# Mutating a nanobody against immR

The target was the HTH-type transcriptional regulator immR from Peptoniphilus.

Target sequence: MLSFGARLKNLRISSDMTQLDLSKKLNVSRATVGRYETEERFPDKETLIKLADIFNVSLDFLLGREYKNINISSITLNDSLDPYSVSTFIHEILLENLKKLNIETNIINDSSFLNNVITYGLQAGLKIYLLEKNQNM

Starting nanobody, numbered sequentially along the chain: QVQLQESGGGLVQAGGSLRLSCAASGISIKNNIVAWYRQTPGKQRERIAIIFLDLDTDYVDSVKGRFTISRDDAKNTMYLQMNSLIPEDTAVYYCNLRKMIGDGALVFWGRGTQVTVSS

Predicted starting complex, target first:
């Protein structure tokens, strides 16, 4: 689990920003950005909101909070595996993961994307599940 | 397959202007980071202009006021307007696209286009 400072540094580097670039956007010193990344200092509320806007991420993603809007354990299939219930479950998990990865949810309207993601994602998930089940047997 | 293709380079006299274009295919430039870099022989590739995710722009000091980065999301193309060119601007120019994935990015480069500024 990445720290706030490590996550901030990853966002900055991935966005092709130097500490100086980010400091100018935040109106703080470059040294202050360094202290945020080493966690010698934590940004105030206003600065956290600026960071979320600069990197186009949610505050939850920025702070590393696990998303609670969809819990797999709260979506039950125990009574039936009817296609609608399974389809709704997969759709909600897909949307949640796109949101966690900060990918625009409108990509789900691309049928080619959905076919590839569903096909390979289900295959990988089944392989991991079967490997884990064989280890417990 | 993602491709970035630069065009508009060539030979120009000092004081002149050029407009570089970079057309993207296989990926949308919309909601992604776009930048221009340049490289002279024996030196490291240098970022000279960028449009960040928040659409704010930045330039290296040596080109401020002379170069302008822009984008046309409908044409899936980024541009570099280069005015008041000097011989020191002679380089290979590369376009760059960054797509954020979580806290990481996928990075794509063009093939480069030569710009030569004669005195």
């Amino acid at each position: 689990m990445l720290s706030f400072g490590a996550r901030l540094k990853n966002l900055r580097i991935s966005s092709d920003m130097t500490q100086l670039d980010l400091s100018k956007k935040l109106n703080v010193s470059r040294a202050t950005v360094g202290r945020y990344e080493t966690e010698e200092r934590f940004p105030d509320k206003e600065t956290l909101i600026k960071l979320a806007d600069i990197f186009n991420v949610s505050l939850d993603f920025l702070l590393g909070r696990e998303y609670k809007n969809i819990n797999i354990s709260s979506i039950t299939l125990n009574d039936s595996l009817d296609p609608y219930s399974v389809s709704t479950f997969i759709h909600e998990i897909l949307l949640e993961n796109l949101k966690k990865l900060n990918i625009e949810t409108n990509i789900i309207n691309d049928s080619s994307f959905l076919n590839n993601v569903i096909t390979y994602g289900l295959q990988a998930g089944l392989k991991i599940y079967l490997l884990e089940k064989n280890q417990n047997m | 397959q993602v491709q970035l293709q630069e065009s508009g380079g060539g030979l120009v006299q000092a004081g002149g202007s050029l407009r570089l274009s970079c057309a993207a295919s296989g990926i949308s430039i919309k909601n992604n980071i776009v930048a221009w870099y340049r490289q002279t022989p024996g030196k490291q590739r240098e970022r000279i202009a960028i449009i960040f995710l928040d659409l704010d722009t930045d330039y290296v000091d040596s080109v401020k006021g002379r170069f302008t980065i822009s984008r046309d999301d409908a044409k899936n193309t980024m541009y570099l307007q280069m005015n008041s060119l000097i011989p020191e601007d002679t380089a290979v120019y590369y376009c760059n696209l960054r797509k954020m994935i979580g806290d990481g990015a996928l990075v794509f480069w063009g093939r480069g286009t030569q710009v030569t500024v004669s005195s």

All structures and binding outcomes here were computed, and none was measured.

## Step 1: p.Asp103His

The binder's Asp103, in CDR3, lay against target Asn10, Leu11 and Phe61 and hydrogen-bonded to Asn10 and, through its backbone, Ser14. Per the model, binding moved downward with histidine there. His103 kept those nonpolar contacts and reached target Leu2, but the binder shifted and both hydrogen bonds disappeared, a plausible reason for dropping the variant.

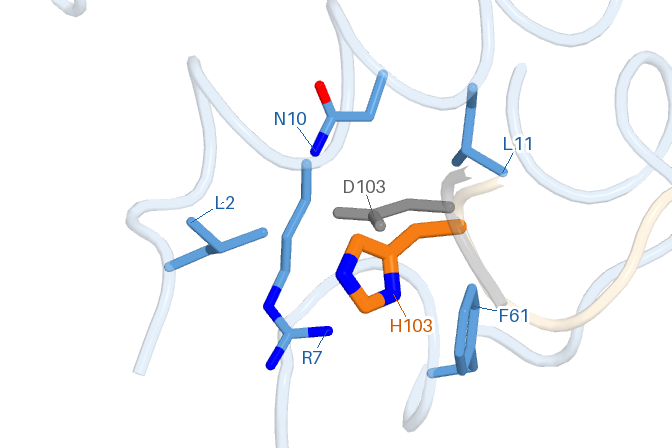
The p.Asp103His site near target Leu2, Asn10, Leu11 and Phe61, with the old side chain gray, the new one orange and target residues blue. Here and below, any dashes link polar atoms that lie close in one sampled model; the text follows the consensus of the predictions, so the two can differ.

## Step 2: p.Asn31Asp/p.Gly104Tyr

The binder's Asn31 (CDR1) had no lasting target contact, and Gly104 (CDR3) only grazed target Ser14. Neither the running best nor this variant emerged as the better predicted binder, so the running best stayed. Although the binder moved, Asp31 found no partner and Tyr104 still only brushed Ser14, suggesting that the added ring had little to grip.

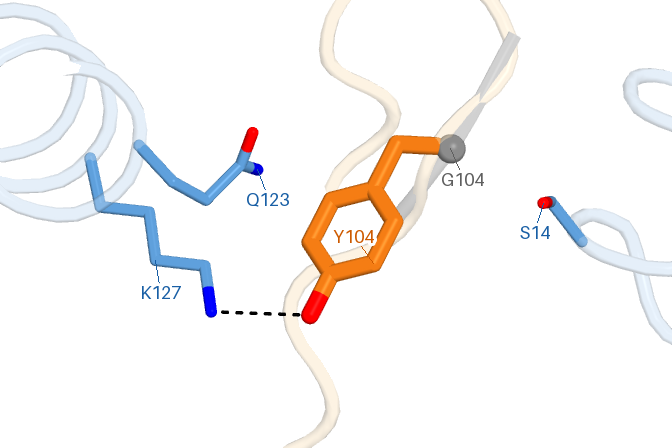
The p.Gly104Tyr site and target Ser14, with the old binder laid onto the new pose.

## Step 3: p.Lys30Ser/p.Met100Leu/p.Ile101Phe

Of these binder residues, only Met100 (CDR3) engaged the target, at Leu11 and Ser14. The variant performed worse than the running best in the prediction and was set aside. In its altered pose, Ser30 and Phe101 remained unengaged, while Leu100 kept Ser14 but lost Leu11. The shorter, branched leucine may have lacked methionine's reach, though its effect was not isolated.

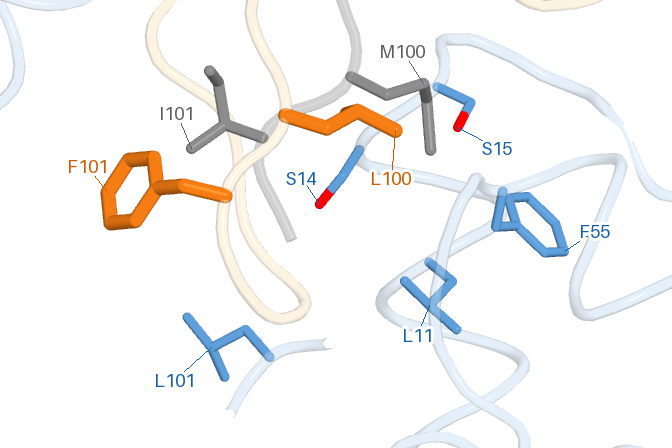
The p.Met100Leu/p.Ile101Phe sites with target Leu11, Ser14 and Ser15.

## Step 4: p.Asn31His/p.Gly102Glu/p.Asp103Asn

The binder's Asn31 was free, Gly102 (CDR3) skimmed target Leu11, Phe61 and Leu101, and Asp103 held the patch around target Asn10. These mutations likely made the binder neither tighter nor looser, and were not kept. Yet the binder moved, none of the new residues made a steady contact, and its Arg98 lost a hydrogen bond to the backbone of target Ser14. The contacts did not explain the even result.

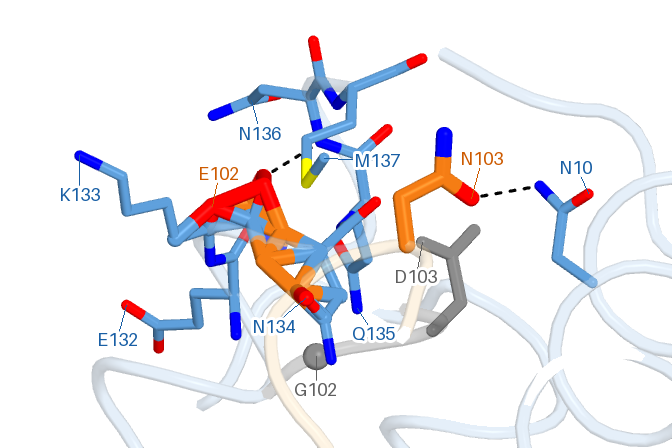
The p.Gly102Glu/p.Asp103Asn sites with target Asn10 and Glu132 to Met137, the old binder laid onto the new pose.

## Step 5: p.Ile50Val/p.Asp56Pro/p.Gly104Val

In the binder's CDR2, Ile50 rested against target Asp16 and Asp56 formed a salt bridge with target Lys25, while Gly104 grazed target Ser14. If these mutations were made, binding would probably be severely compromised, so they were discarded. No reliable complex was obtained. Proline removed a charge partner for Lys25 and may have distorted the loop, but either valine could also have contributed.

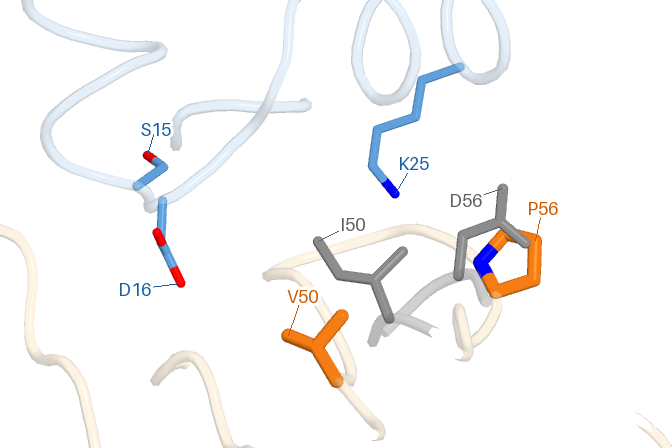
The p.Ile50Val/p.Asp56Pro sites with target Ser15, Asp16 and Lys25.

## Step 6: p.Asp103Leu

The binder's Asp103 hydrogen-bonded to target Asn10 and Ser14 while sitting beside the hydrophobic Leu11 and Phe61. With leucine in its place, binding was presumably enhanced, and this became the running best. Leu103 gave up the Asn10 bond but kept the backbone bond to Ser14 and nestled against target Arg7, Leu11 and Phe61. As the binder resettled, its Met100 also reached target Ser15. An aliphatic side chain probably suited this greasy patch better than a carboxylate, which is costly to strip of water.

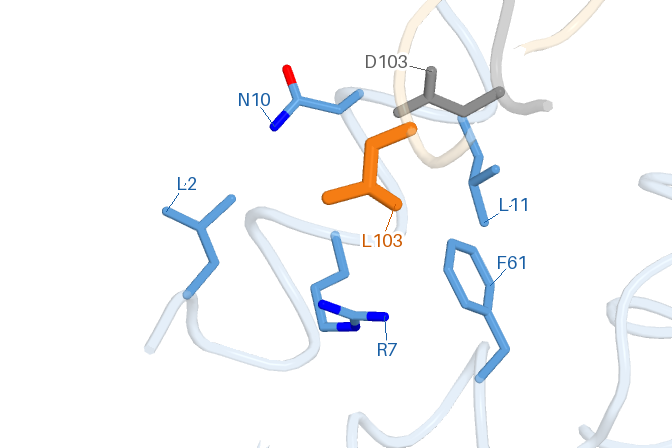
The p.Asp103Leu site with target Arg7, Asn10, Leu11 and Phe61.

## Step 7: p.Lys30Ser

The binder's Lys30, in CDR1, had no stable partner on the target. Per the model, binding moved neither up nor down with serine, and the running best stood. The pose changed, but Ser30 was equally unengaged, suggesting that this position contributed little.

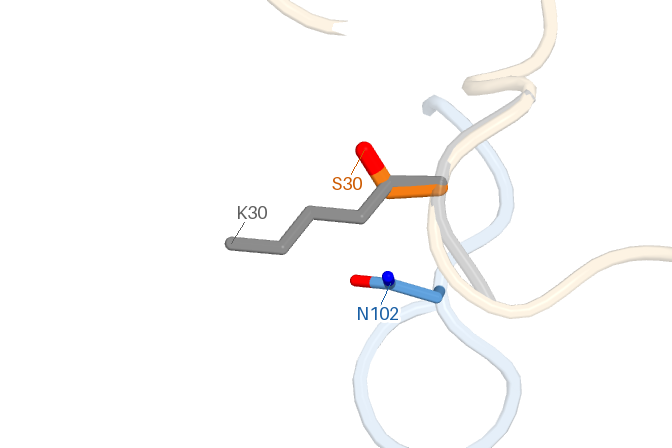
The p.Lys30Ser site and target Asn102, with the old binder laid onto the new pose.

## Step 8: p.Phe52Val/p.Leu53Gly/p.Gly104Ala

In the binder's CDR2, Phe52 covered target Met17 and Lys25, and Leu53 met target Phe55. Gly104 lay at the edge of target Ser14. Of the two designs, the running best was by far the better predicted binder and was retained. The variant could not be placed with confidence. Shrinking neighboring hydrophobic side chains together plausibly removed too much buried surface, though no single mutation could be blamed.

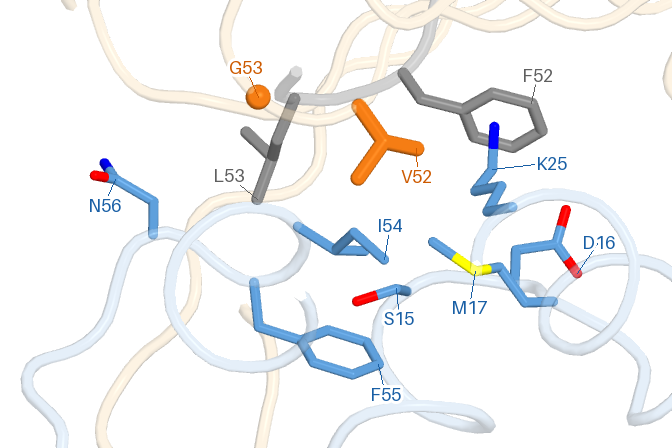
The p.Phe52Val/p.Leu53Gly sites with target Met17, Lys25 and Phe55.

## Step 9: p.Phe52Leu/p.Gly102Glu/p.Leu103Tyr

The binder's Phe52 lay on target Met17 and Lys25, Gly102 brushed target Leu11 and Phe61, and Leu103 sat against Leu11, Phe61 and Arg7. The variant was predicted to perform far worse than the running best and was dropped. Its binding mode was uncertain. Losing the ring at 52, adding charge at 102 or crowding 103 could each have mattered.

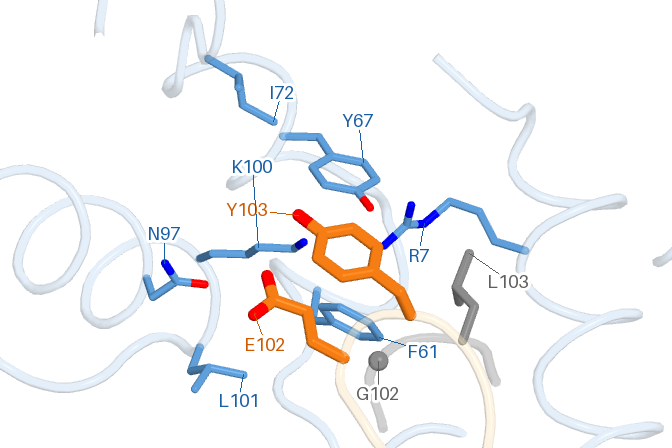
The p.Gly102Glu/p.Leu103Tyr sites with target Arg7, Phe61 and Leu101, the variant laid onto the earlier design's pose.

## Step 10: p.Phe52Gln/p.Ile101Leu/p.Gly102Arg

The binder's Phe52 contacted target Met17 and Lys25, Ile101 had no steady partner, and Gly102 skimmed target Leu11 and Phe61. These mutations likely made a much looser binder and were not adopted. No dependable pose emerged. As in steps 8 and 9, position 52 had lost its aromatic ring, suggesting that the ring mattered, although other mutations always accompanied its removal.

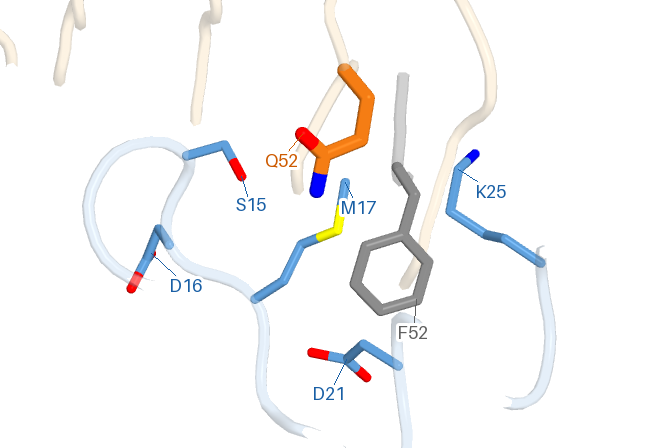
The p.Phe52Gln site with target Met17, Asp21 and Lys25.

## Step 11: p.Leu103Gln/p.Leu106Phe

In CDR3, the binder's Leu103 lay against target Arg7, Leu11 and Phe61, whereas Leu106 was unengaged. Had these mutations been made, binding would probably have been compromised, so both leucines stayed. With the binder repositioned, Gln103 kept Leu11, Phe61 and the backbone bond to target Ser14 but traded Arg7 for Asn10. Phe106 found no partner. A polar amide on a hydrophobic patch was the likelier cause.

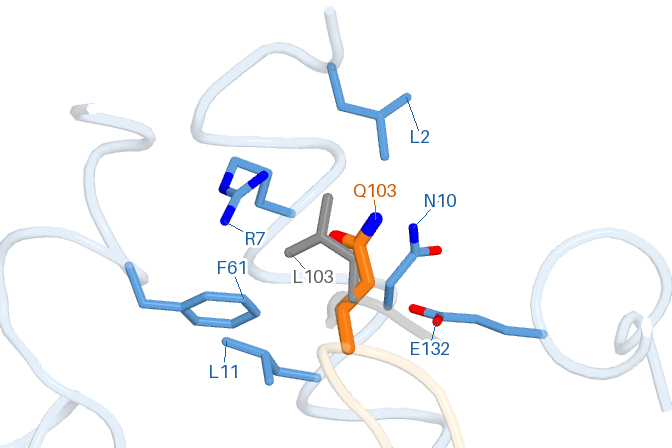
The p.Leu103Gln site with target Arg7, Asn10, Leu11 and Phe61.

## Step 12: p.Leu103Asn

Here only the binder's Leu103, resting on target Arg7, Leu11 and Phe61, was changed. With asparagine there, binding was presumably reduced, and leucine was retained. The pose moved, and Asn103 made the same contacts as Gln103. Because asparagine is close to leucine in size, the result pointed to polarity as the drawback.

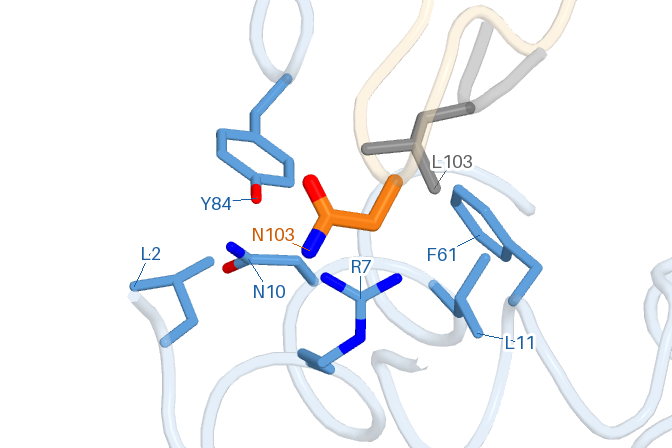
The p.Leu103Asn site with target Arg7, Asn10, Leu11 and Phe61.

## Step 13: p.Lys30Ser/p.Phe52Trp/p.Gly104Ala

The binder's Lys30 was free, Phe52 covered target Met17 and Lys25, and Gly104 grazed target Ser14. Per the model, binding moved upward, and all three mutations entered the running best. Trp52 kept Met17 and Lys25 and extended to target Asp16 and Asp21, while Ser30 and Ala104 added no contacts. The binder's Leu53 gained target Asn56, and its Met100 lost target Ser15. The broader indole ring was a plausible explanation, since p.Lys30Ser alone had been neutral, but its effect could not be separated from that of Ala104.

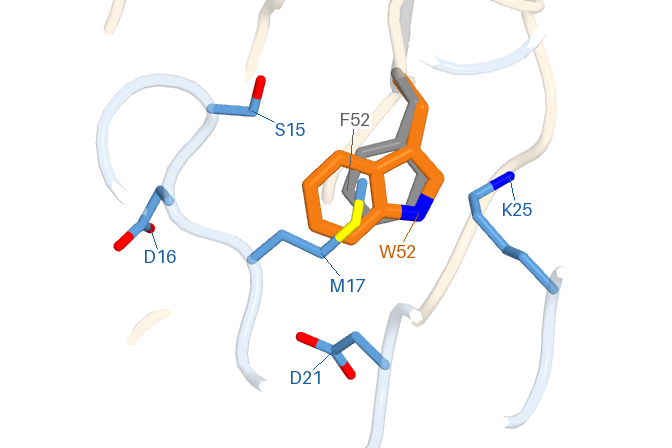
The p.Phe52Trp site with target Asp16, Met17, Asp21 and Lys25, the old binder laid onto the new pose.

## Step 14: p.Leu53Phe/p.Ala104Asp

The binder's Leu53 touched target Phe55 and Asn56, and Ala104 lightly met target Ser14. The better predicted binder of the pair was the running best, which stayed. Both new residues kept the same partners, and in the adjusted pose the binder's Met100 even regained target Ser15. The contacts left the decline unexplained.

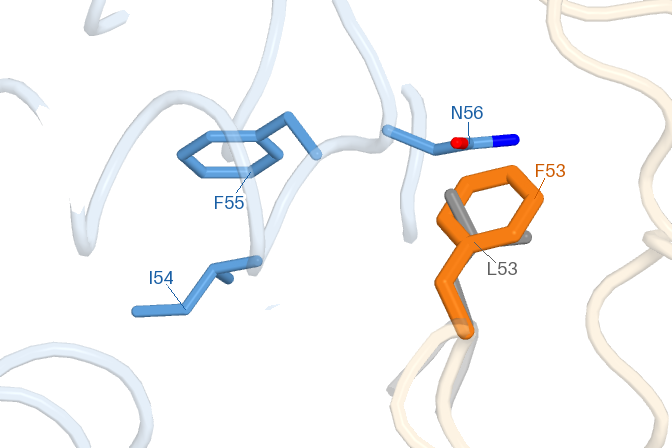
The p.Leu53Phe site with target Ile54, Phe55 and Asn56, the old binder laid onto the new pose.

## Step 15: p.Ile33Leu/p.Lys99Arg

The binder's Ile33 (CDR1) leaned on target Ser15, and Lys99 (CDR3) had no lasting contact. The variant performed better than the running best in the prediction and replaced it. Leu33 still met Ser15 and Arg99 remained unengaged. The binder did shift, but the contacts revealed neither the reason for the gain nor which mutation produced it.

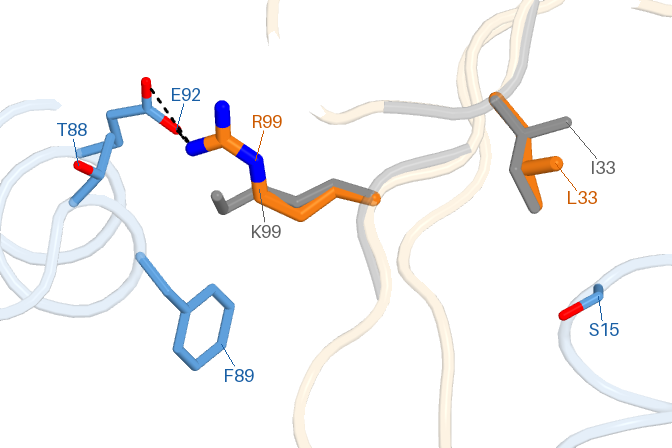
The p.Ile33Leu/p.Lys99Arg sites with target Ser15 and Glu92, the old binder laid onto the new pose.

## The final design and the target's preferences

The best design overall carried p.Lys30Ser/p.Ile33Leu/p.Phe52Trp/p.Lys99Arg/p.Asp103Leu/p.Gly104Ala. Its interface was modelled with confidence, and it was predicted to bind far better than the starting nanobody.

Final sequence: QVQLQESGGGLVQAGGSLRLSCAASGISISNNLVAWYRQTPGKQRERIAIIWLDLDTDYVDSVKGRFTISRDDAKNTMYLQMNSLIPEDTAVYYCNLRRMIGLAALVFWGRGTQVTVSS

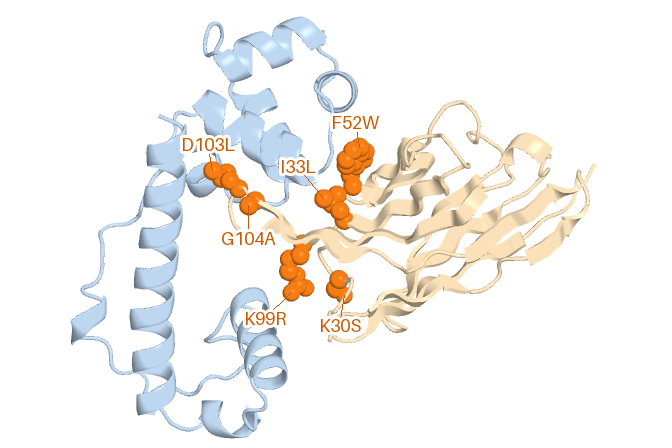
The final complex, with the target pale blue, the binder pale orange and side chains differing from the start as orange spheres.

The predictions favored hydrophobic side chains flanking a polar center. In that center, the binder's Tyr37, Arg47 and Arg98 held target Asp16 through hydrogen bonds and salt bridges, although none was ever mutated. Binder Asp54 and Asp56 paired with target Lys25, while Asp58 remained an untested like charge near target Asp21.

On one flank, the preferred designs had a large aromatic at binder position 52, best of all tryptophan, over target Met17 and Lys25, with Leu53 against target Phe55. On the other, they had leucine at 103 against target Leu11 and Phe61, keeping its backbone bond to Ser14, with Met100 also reaching Leu11. Leu33 met target Ser15, whereas positions 30 and 31 appeared to offer little.

The predictions argued against polar or charged residues at 103. With less certainty, because these mutations came in combinations, they also disfavored losing the ring at 52, shortening Met100 or putting proline in place of Asp56.